Our target was a molybdenum ABC transporter ATP-binding protein from Pseudomonadota: MIEVNAKLKRQDFELDVSLALDQHVTAIFGPSGSGKSTLLNVIAGISKPDRGRVVVNGETVFDHEKRINKPIHQRRIGLVFQDARLFPHLNVEHNLRYPLKFIPAHEQQFHLRDIVNLLEIEPLLKRTTHQLSGGEKQRVALGRTLLSSPRLLMLDEPLASLDESLKSQILPFLKKVADEINIPMIYISHSKDEIMQITNNVVYINAGKIVD

We began with a minibinder of 93 residues: SEEFNFKDFGLSGEEEKKLFEMLDGLTAFFFEYPVPNSEIDRLYIKLAKLYLRLDEKQKEEIKKLLKEVFERWKKGEIDNEEALELFEKIANQ

Predicted structure:
Amino acid sequence: MIEVNAKLKRQDFELDVSLALDQHVTAIFGPSGSGKSTLLNVIAGISKPDRGRVVVNGETVFDHEKRINKPIHQRRIGLVFQDARLFPHLNVEHNLRYPLKFIPAHEQQFHLRDIVNLLEIEPLLKRTTHQLSGGEKQRVALGRTLLSSPRLLMLDEPLASLDESLKSQILPFLKKVADEINIPMIYISHSKDEIMQITNNVVYINAGKIVD
Amino acid sequence: SEEFNFKDFGLSGEEEKKLFEMLDGLTAFFFEYPVPNSEIDRLYIKLAKLYLRLDEKQKEEIKKLLKEVFERWKKGEIDNEEALELFEKIANQ
Repeated sequence: MIEVNAKLKRQDFELDVSLALDQHVTAIFGPSGSGKSTLLNVIAGISKPDRGRVVVNGETVFDHEKRINKPIHQRRIGLVFQDARLFPHLNVEHNLRYPLKFIPAHEQQFHLRDIVNLLEIEPLLKRTTHQLSGGEKQRVALGRTLLSSPRLLMLDEPLASLDESLKSQILPFLKKVADEINIPMIYISHSKDEIMQITNNVVYINAGKIVD
Repeated sequence: SEEFNFKDFGLSGEEEKKLFEMLDGLTAFFFEYPVPNSEIDRLYIKLAKLYLRLDEKQKEEIKKLLKEVFERWKKGEIDNEEALELFEKIANQ
């Protein structure tokens, strides 16, 4: 269960949201500039709200009045972004294995082989990031993120840079993760067609506010 | 054309490994605090260019400085923007 009560003012934008998310998969839908990424940044600890409270699965990660602001590396939130953000000096296998360096083997929620099989990454393992299509980059980014053993997975417009053919190839993998992985997911998009293939649980945001 | 590629620097495999090891602290920071690819590439390019100018003692000092920034950030001694500023200062040496 995720609770977000946050007010945040920046140069050209204000976020003022109050929501509680209690389902396994939640989509955040809204137009460009609506505050979708700002909301994600608040939950993840990338952006500090001016006021409010953020709770992730019973743990308070931000509370202005109690002066609680857990840094991003203590929130254990897995993030997938539009530009994948793979490390350019590491091949696919090394990108995937990177988070495992920081997690004792008995605390790892996922094994490399299972993620490689789930996302069909085996033929990609020896490639550099420059040898990947945009869809392949997103599959690798998703796999690396899962291997970080997160307690919440947030995907920020993960398909926005892809043409419709690549989107149709990747969406089944996103649905598979949503259905088979026991980690809560927040899926952020401006596309209703994408969202409907992942979940029917949709929260609408516009101009920095939740819309009924 | 917008993607950074370490092969552009013409390093041997052993020198590439040393460069990657020098970057460990920055890579650890970017794993925990995600920034756009363009910011990652910009700092990595600067540090790769710096690496080409340094002797072995200087490379070890830069490696140590990058790790120290990451550890201070991880302990909460400096915030996200302070960490990025320090990484930039090290890269501009």

Let's walk across the site. A target loop presented F87, P88 and H89, with Y98, P99, K101 and F102 on a neighbouring helix. The binder laid its first helix across this surface, making contact through T27 and F31. Its N-terminal loop reached target H130, its middle loop ran past target F81 and R85, and its third helix met target I72 and H73.

All the structures and outcomes here were model predictions, and experiments might tell a different story. A script chose the mutations, and each candidate was compared with the best design so far, which we'll call the template. Mutations always refer to the binder.

## Candidate 1: N5V

N5V, in the N-terminal loop, left the ranking about where it was. Asparagine had rested against target H130, and valine did the same, suggesting that this contact did not need an amide. Elsewhere, binder T27 gained a hydrogen bond to target H89 and binder I40 met target P88, to no clear benefit. The starting design remained the template.

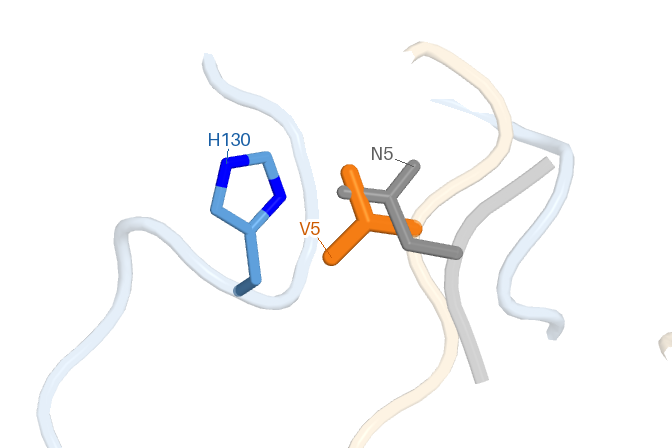
N5V beside target H130, with the old side chain in gray, the new one in orange and the target in blue. Dashes in these pictures mark polar contacts in a single prediction; the text goes by what most predictions agree on, which may be fewer bonds.

## Candidate 2: T27D

With T27D in the first helix, the design ranked lower. Threonine had nestled among target F87, H89 and Y98. Aspartate hydrogen-bonded to H89 and still touched Y98, but lost F87, while binder P34 left target I72. A carboxylate is costly to take out of water, and the hydrogen bond probably did not repay that cost. T27 stayed.

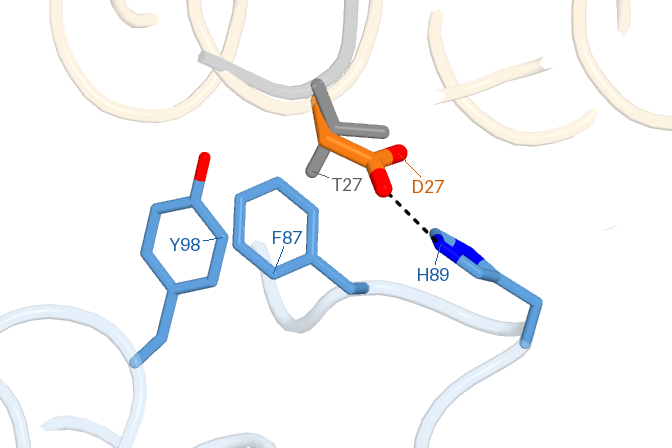
T27D among target F87, H89 and Y98.

## Candidate 3: E32F

E32F, at the end of the first helix, was predicted to strengthen binding. Glutamate had touched target H73; phenylalanine kept that contact and reached target F102 too, plausibly because a ring covers aromatic surface better than a charged group does.

Its neighbours adjusted as well. Binder F31 traded target R144 for F102, binder D24 formed a salt bridge with target K101, and binder T27 hydrogen-bonded to target H89. This became the template.

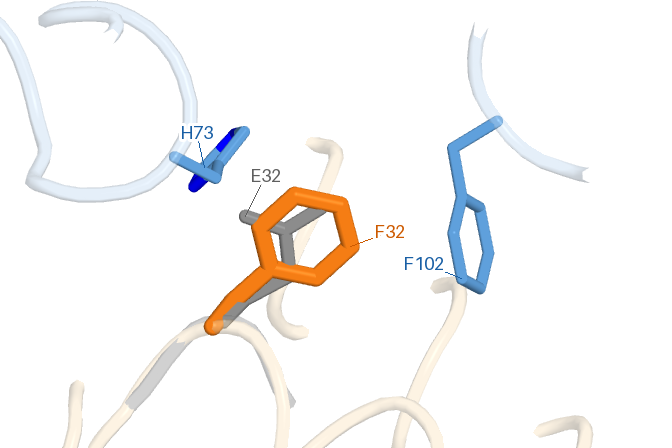
E32F with target H73 and F102.

## Candidate 4: N5Y and A28I

Pairing N5Y in the N-terminal loop with A28I in the first helix made the design far less likely to bind, by the model. Locally, little seemed amiss: tyrosine still met target H130, and isoleucine kept alanine's backbone hydrogen bond to target Y98 and contact with F102, adding packing against Y98.

Farther away, despite some gains, binder E3 lost its salt bridge to target K137, binder F4 its backbone hydrogen bond to target H130, and binder W73 its contact with target I72. Extra bulk may have shifted the binder, though we cannot blame either mutation alone. Both were dropped.

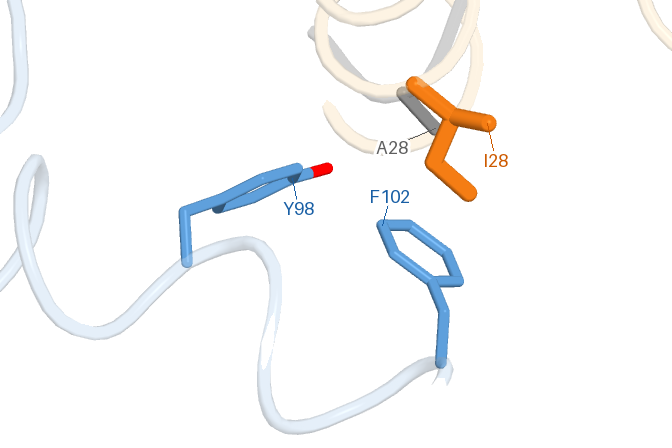
A28I next to target Y98 and F102.

## Candidate 5: F32I and W73F

F32I in the first helix and W73F in the third together lowered the ranking. Isoleucine held on to target H73 but no longer reached F102, and the smaller ring at binder position 73 lost tryptophan's steady contacts with target I72 and H73. The salt bridge from binder D24 to target K101 also went. Shorter reach at either position could explain the result, and the template was unchanged.

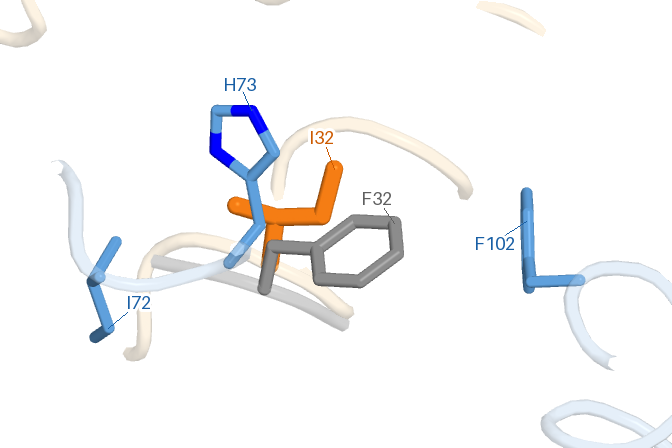
F32I with target I72, H73 and F102.

## Candidate 6: D41V

In the second helix, D41V made no appreciable difference to predicted binding. Aspartate had only grazed target P88, and valine found no lasting partner. The position seemed too peripheral for the loss of charge to matter, and D41 stayed.

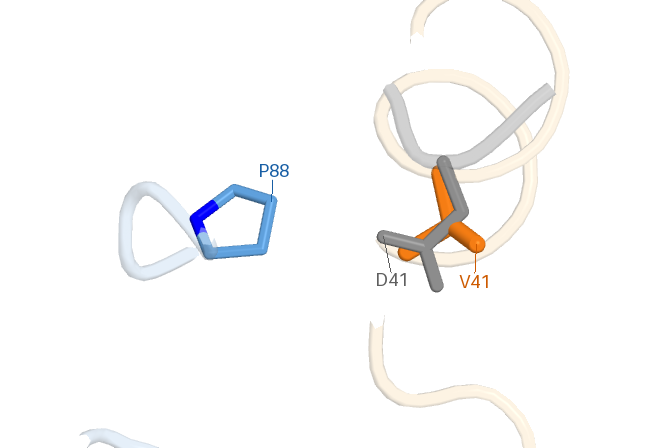
D41V near target P88.

## Candidate 7: N5D

Back in the N-terminal loop, N5D ranked level with the template and was not kept. Aspartate lay against target H130, just as asparagine and valine had. That contact apparently had little preference among small side chains, whether polar, greasy or charged.

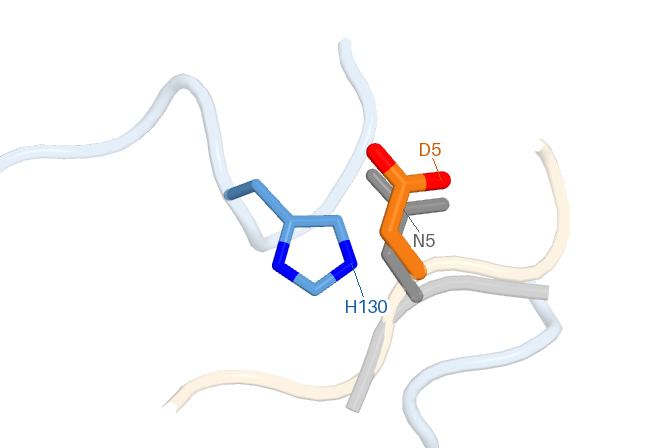
N5D alongside target H130.

## Candidate 8: D24L and F31R

D24L and F31R, both in the first helix, were predicted to weaken binding sharply. The model could not place this binder reliably, so we can reason only from the old contacts. Leucine could not replace the salt bridge from binder D24 to target K101, and arginine brought a charge to a position that had fitted against target F87, Y98, P99 and F102. Either change might have been costly, and neither was carried forward.

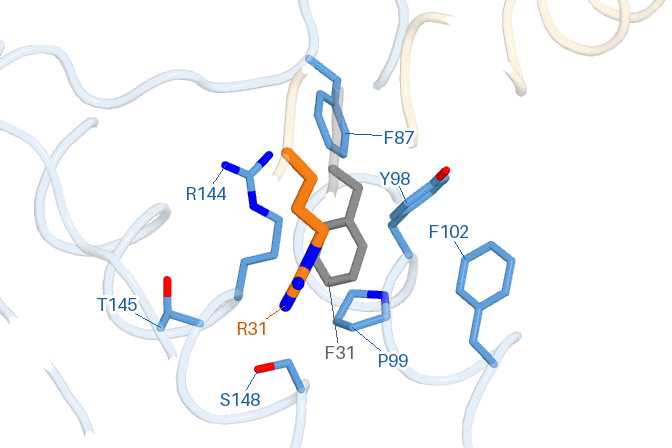
F31R with target residues including F87, Y98, P99 and F102.

## Candidate 9: I40Q

I40Q, in the second helix, ranked higher. Isoleucine had leaned on target P88, whereas glutamine hydrogen-bonded to the backbone of target L86. Loops often leave backbone groups available even beside hydrophobic side chains, which may be why an amide suited this spot.

Binder F6 and L23 also gained contacts with target P88 and H89, respectively, and binder D24 gained a backbone hydrogen bond to target Y98. In exchange, binder F30 left target F87 and binder P34 left target I46. The template now carried E32F and I40Q.

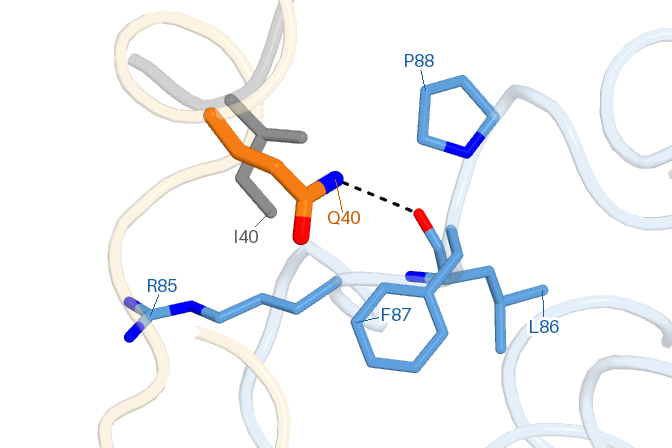
I40Q beside target R85, L86, F87 and P88.

## Candidate 10: E3D

Shortening an acid near the N terminus with E3D left predicted binding essentially unchanged. Aspartate preserved the salt bridge to target K137 but gave up glutamate's packing against H130, and binder Y33 lost touch with target I72. Those packing contacts seemed to count for little here. The template kept E3.

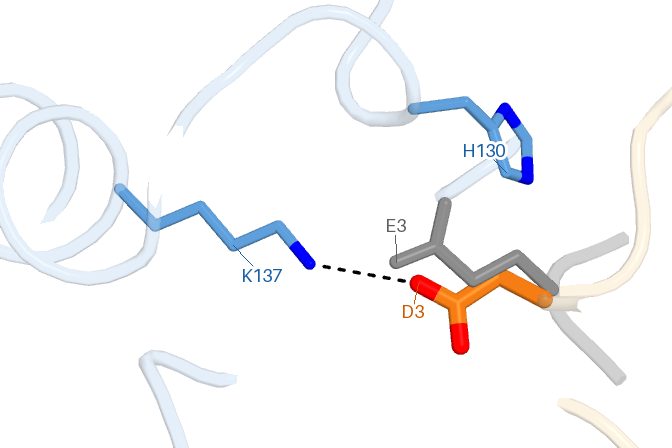
E3D with target H130 and K137.

## Candidate 11: V35Q

V35Q, in the middle loop, was about as likely to bind as the template, by the model. Both side chains merely brushed target R85. Binder D41 lost its contact with target P88, and binder Q40 its hydrogen bond to target L86, which cautions us against crediting that bond for the whole gain from I40Q. V35 stayed.

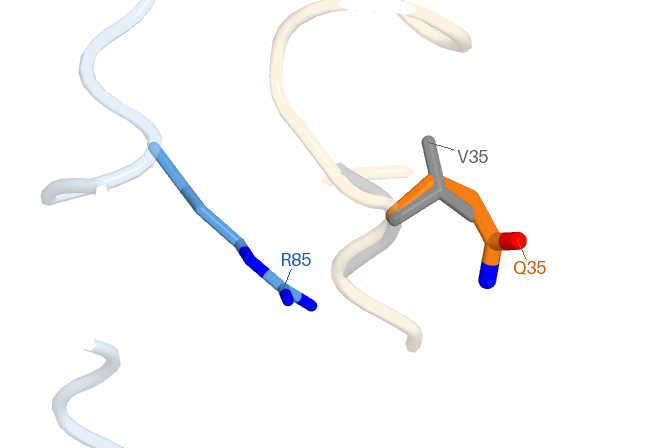
V35Q near target R85.

## Candidate 12: A28K and F31Y

The ranking hardly moved when A28K and F31Y entered the first helix together. Lysine kept alanine's backbone hydrogen bond to target Y98 and its contact with F102. Tyrosine covered target F87, Y98, P99 and F102, as phenylalanine had, missing only S148. Binder L23 lost target H89, and binder D24 its hydrogen bonding to target Y98. A long, flexible residue could evidently fit at position 28, at least in this pairing, but neither mutation was adopted.

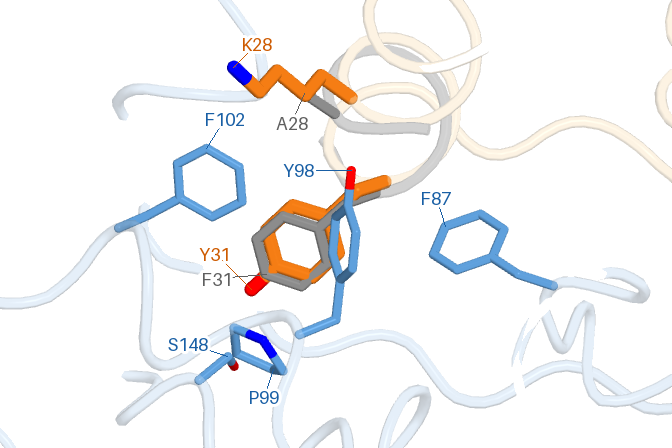
F31Y and A28K with target F87, Y98, P99, F102 and S148.

## Candidate 13: T27D

T27D came up again, now alongside F32 and Q40, and ranked far lower. Threonine had packed against target F87, H89 and Y98 while hydrogen-bonding to H89. With aspartate, the binder sat in a different pose, and residue 27 only skimmed target F102. On both templates, then, this aromatic patch appeared to disfavor a negative charge. T27 was retained.

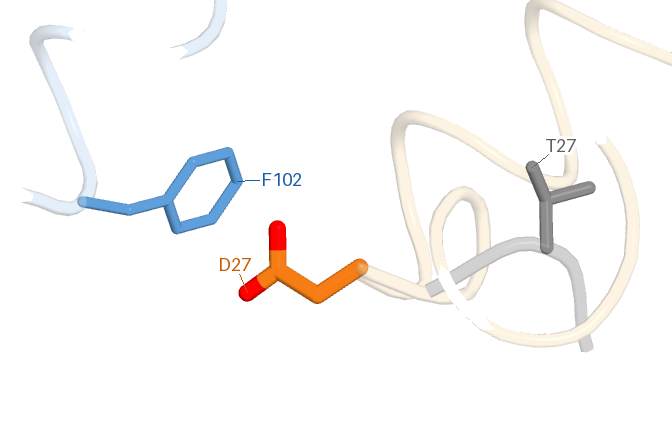
T27D near target F102, with the template overlaid on the candidate's pose.

## Candidate 14: F6L and F20V

F6L in the N-terminal loop and F20V in the first helix made the design more likely to bind, by the model. Binder F6 had rested on target P88 and H89, while leucine scarcely reached H89. Valine maintained position 20's contact with that histidine, and binder F4 now joined it there. Binder N37 lost a hydrogen bond to the backbone of target R85, and binder D41 its contact with target P88.

Smaller side chains may have eased crowding around target H89, although the contacts did not settle the reason or separate the mutations. Both entered the template.

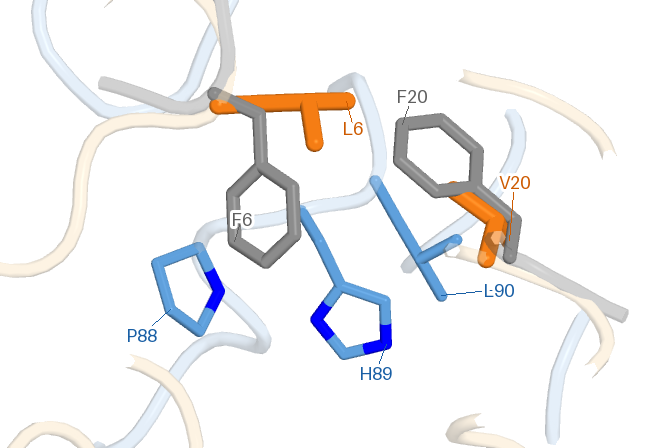
F6L and F20V around target P88, H89 and L90.

## Candidate 15: F31L and F32W

At the end of the first helix, F31L with F32W ranked about the same. Leucine retained target F87, Y98, P99 and F102, losing S148, and tryptophan spanned target H73 and F102 as phenylalanine had. Similar hydrophobic coverage probably explained the similar result. The template kept both phenylalanines.

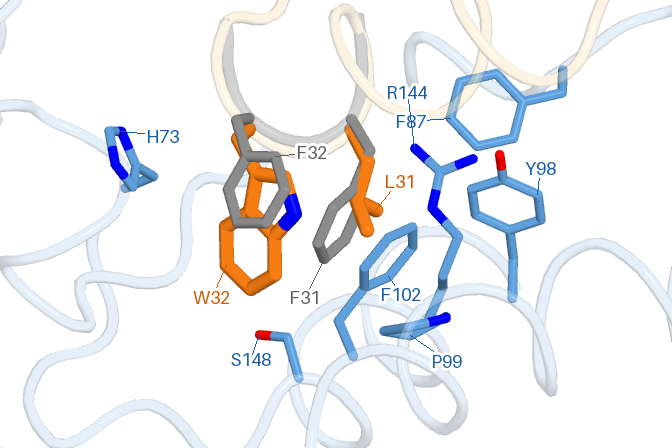
F31L and F32W with target residues including H73, F87, Y98 and F102.

## Candidate 16: L23S

Predicted binding weakened greatly with L23S in the first helix. Leucine had lain against target H89, while serine made no stable contact. The effects spread: binder P34 and V35 lost backbone hydrogen bonds to target R85, and binder N37 stopped packing against target D83. Serine is small, polar and less favorable in helices, so it may have undermined both the contact and the binder's own structure. L23 stayed.

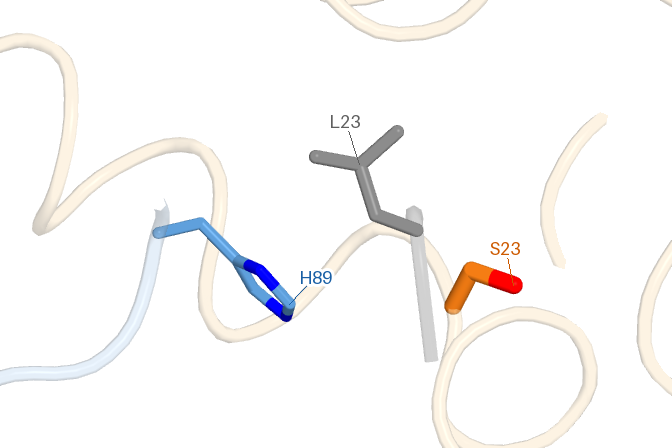
L23S beside target H89.

## Candidate 17: L23I

At the same position, L23I ranked on a par with the template. Isoleucine preserved the contact with target H89, supporting the idea that hydrophobic bulk mattered more than exact shape. Binder N37 shifted its packing from target D83 to R85, binder F31 lost target S148, and binder V35 lost its backbone hydrogen bond to target R85, all without evident cost. Leucine was kept.

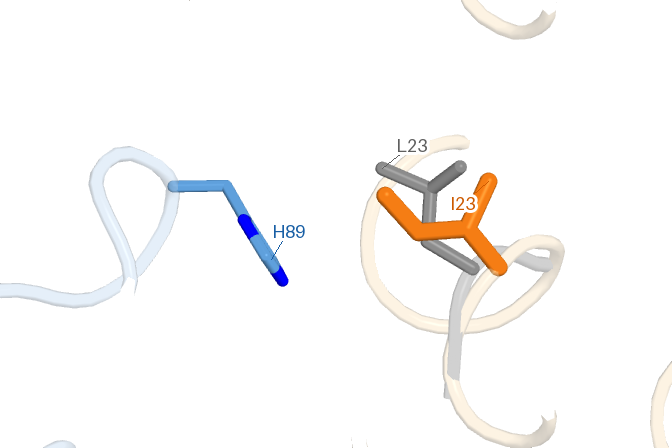
L23I beside target H89.

## Candidate 18: F31H

F31H, in the first helix, had little effect on predicted binding. Histidine remained against target Y98, P99 and F102 but lost F87 and S148. Binder N37 gained a hydrogen bond to the backbone of target R85, while binder V35 and Q40 lost theirs to target R85 and L86. A smaller, more polar ring apparently sufficed, though it did not displace F31.

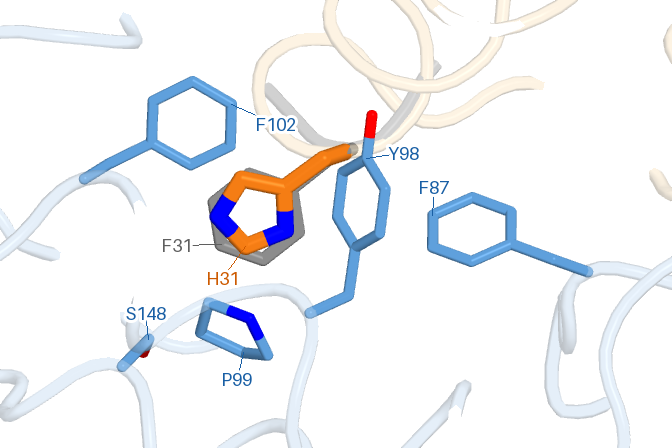
F31H among target F87, Y98, P99, F102 and S148.

## What this target wanted

The best design was candidate 14, which carried F6L, F20V, E32F and I40Q and ranked far higher than the start: SEEFNLKDFGLSGEEEKKLVEMLDGLTAFFFFYPVPNSEQDRLYIKLAKLYLRLDEKQKEEIKKLLKEVFERWKKGEIDNEEALELFEKIANQ

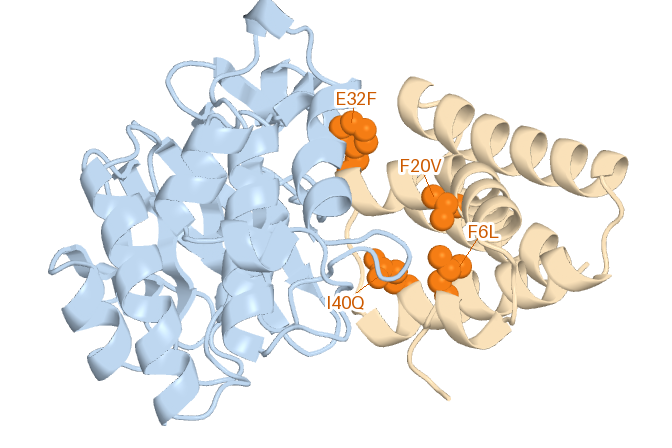
The final complex, with the target in pale blue, the binder in pale orange and side chains that differ from the start as orange spheres.

So what should we take away? The final interface was confidently predicted and centred on the binder's first helix. There, the predictions favored leucine or isoleucine at 23 against target H89, threonine at 27 among target F87, H89 and Y98, and a large aromatic at 32 spanning target H73 and F102. Position 31 covered target Y98, P99 and F102 with phenylalanine or histidine and, in paired mutations, tyrosine or leucine.

Around that core, they favored glutamine at 40 near the target backbone, and the smaller hydrophobic pair L6 and V20. Binder D24 paired with target K101 and binder W73 covered target I72 and H73, though neither was changed alone. Binder F4, N37 and Y44 also made contacts but were never varied, while single changes at 3, 5, 35 and 41 made little difference.

The predictions argued most directly against aspartate at 27 and serine at 23. They also disfavored N5Y with A28I, F32I with W73F, and D24L with F31R. Overall, they favored uncharged side chains of fitting size over the target's aromatic patch, with salt bridges kept to its edges.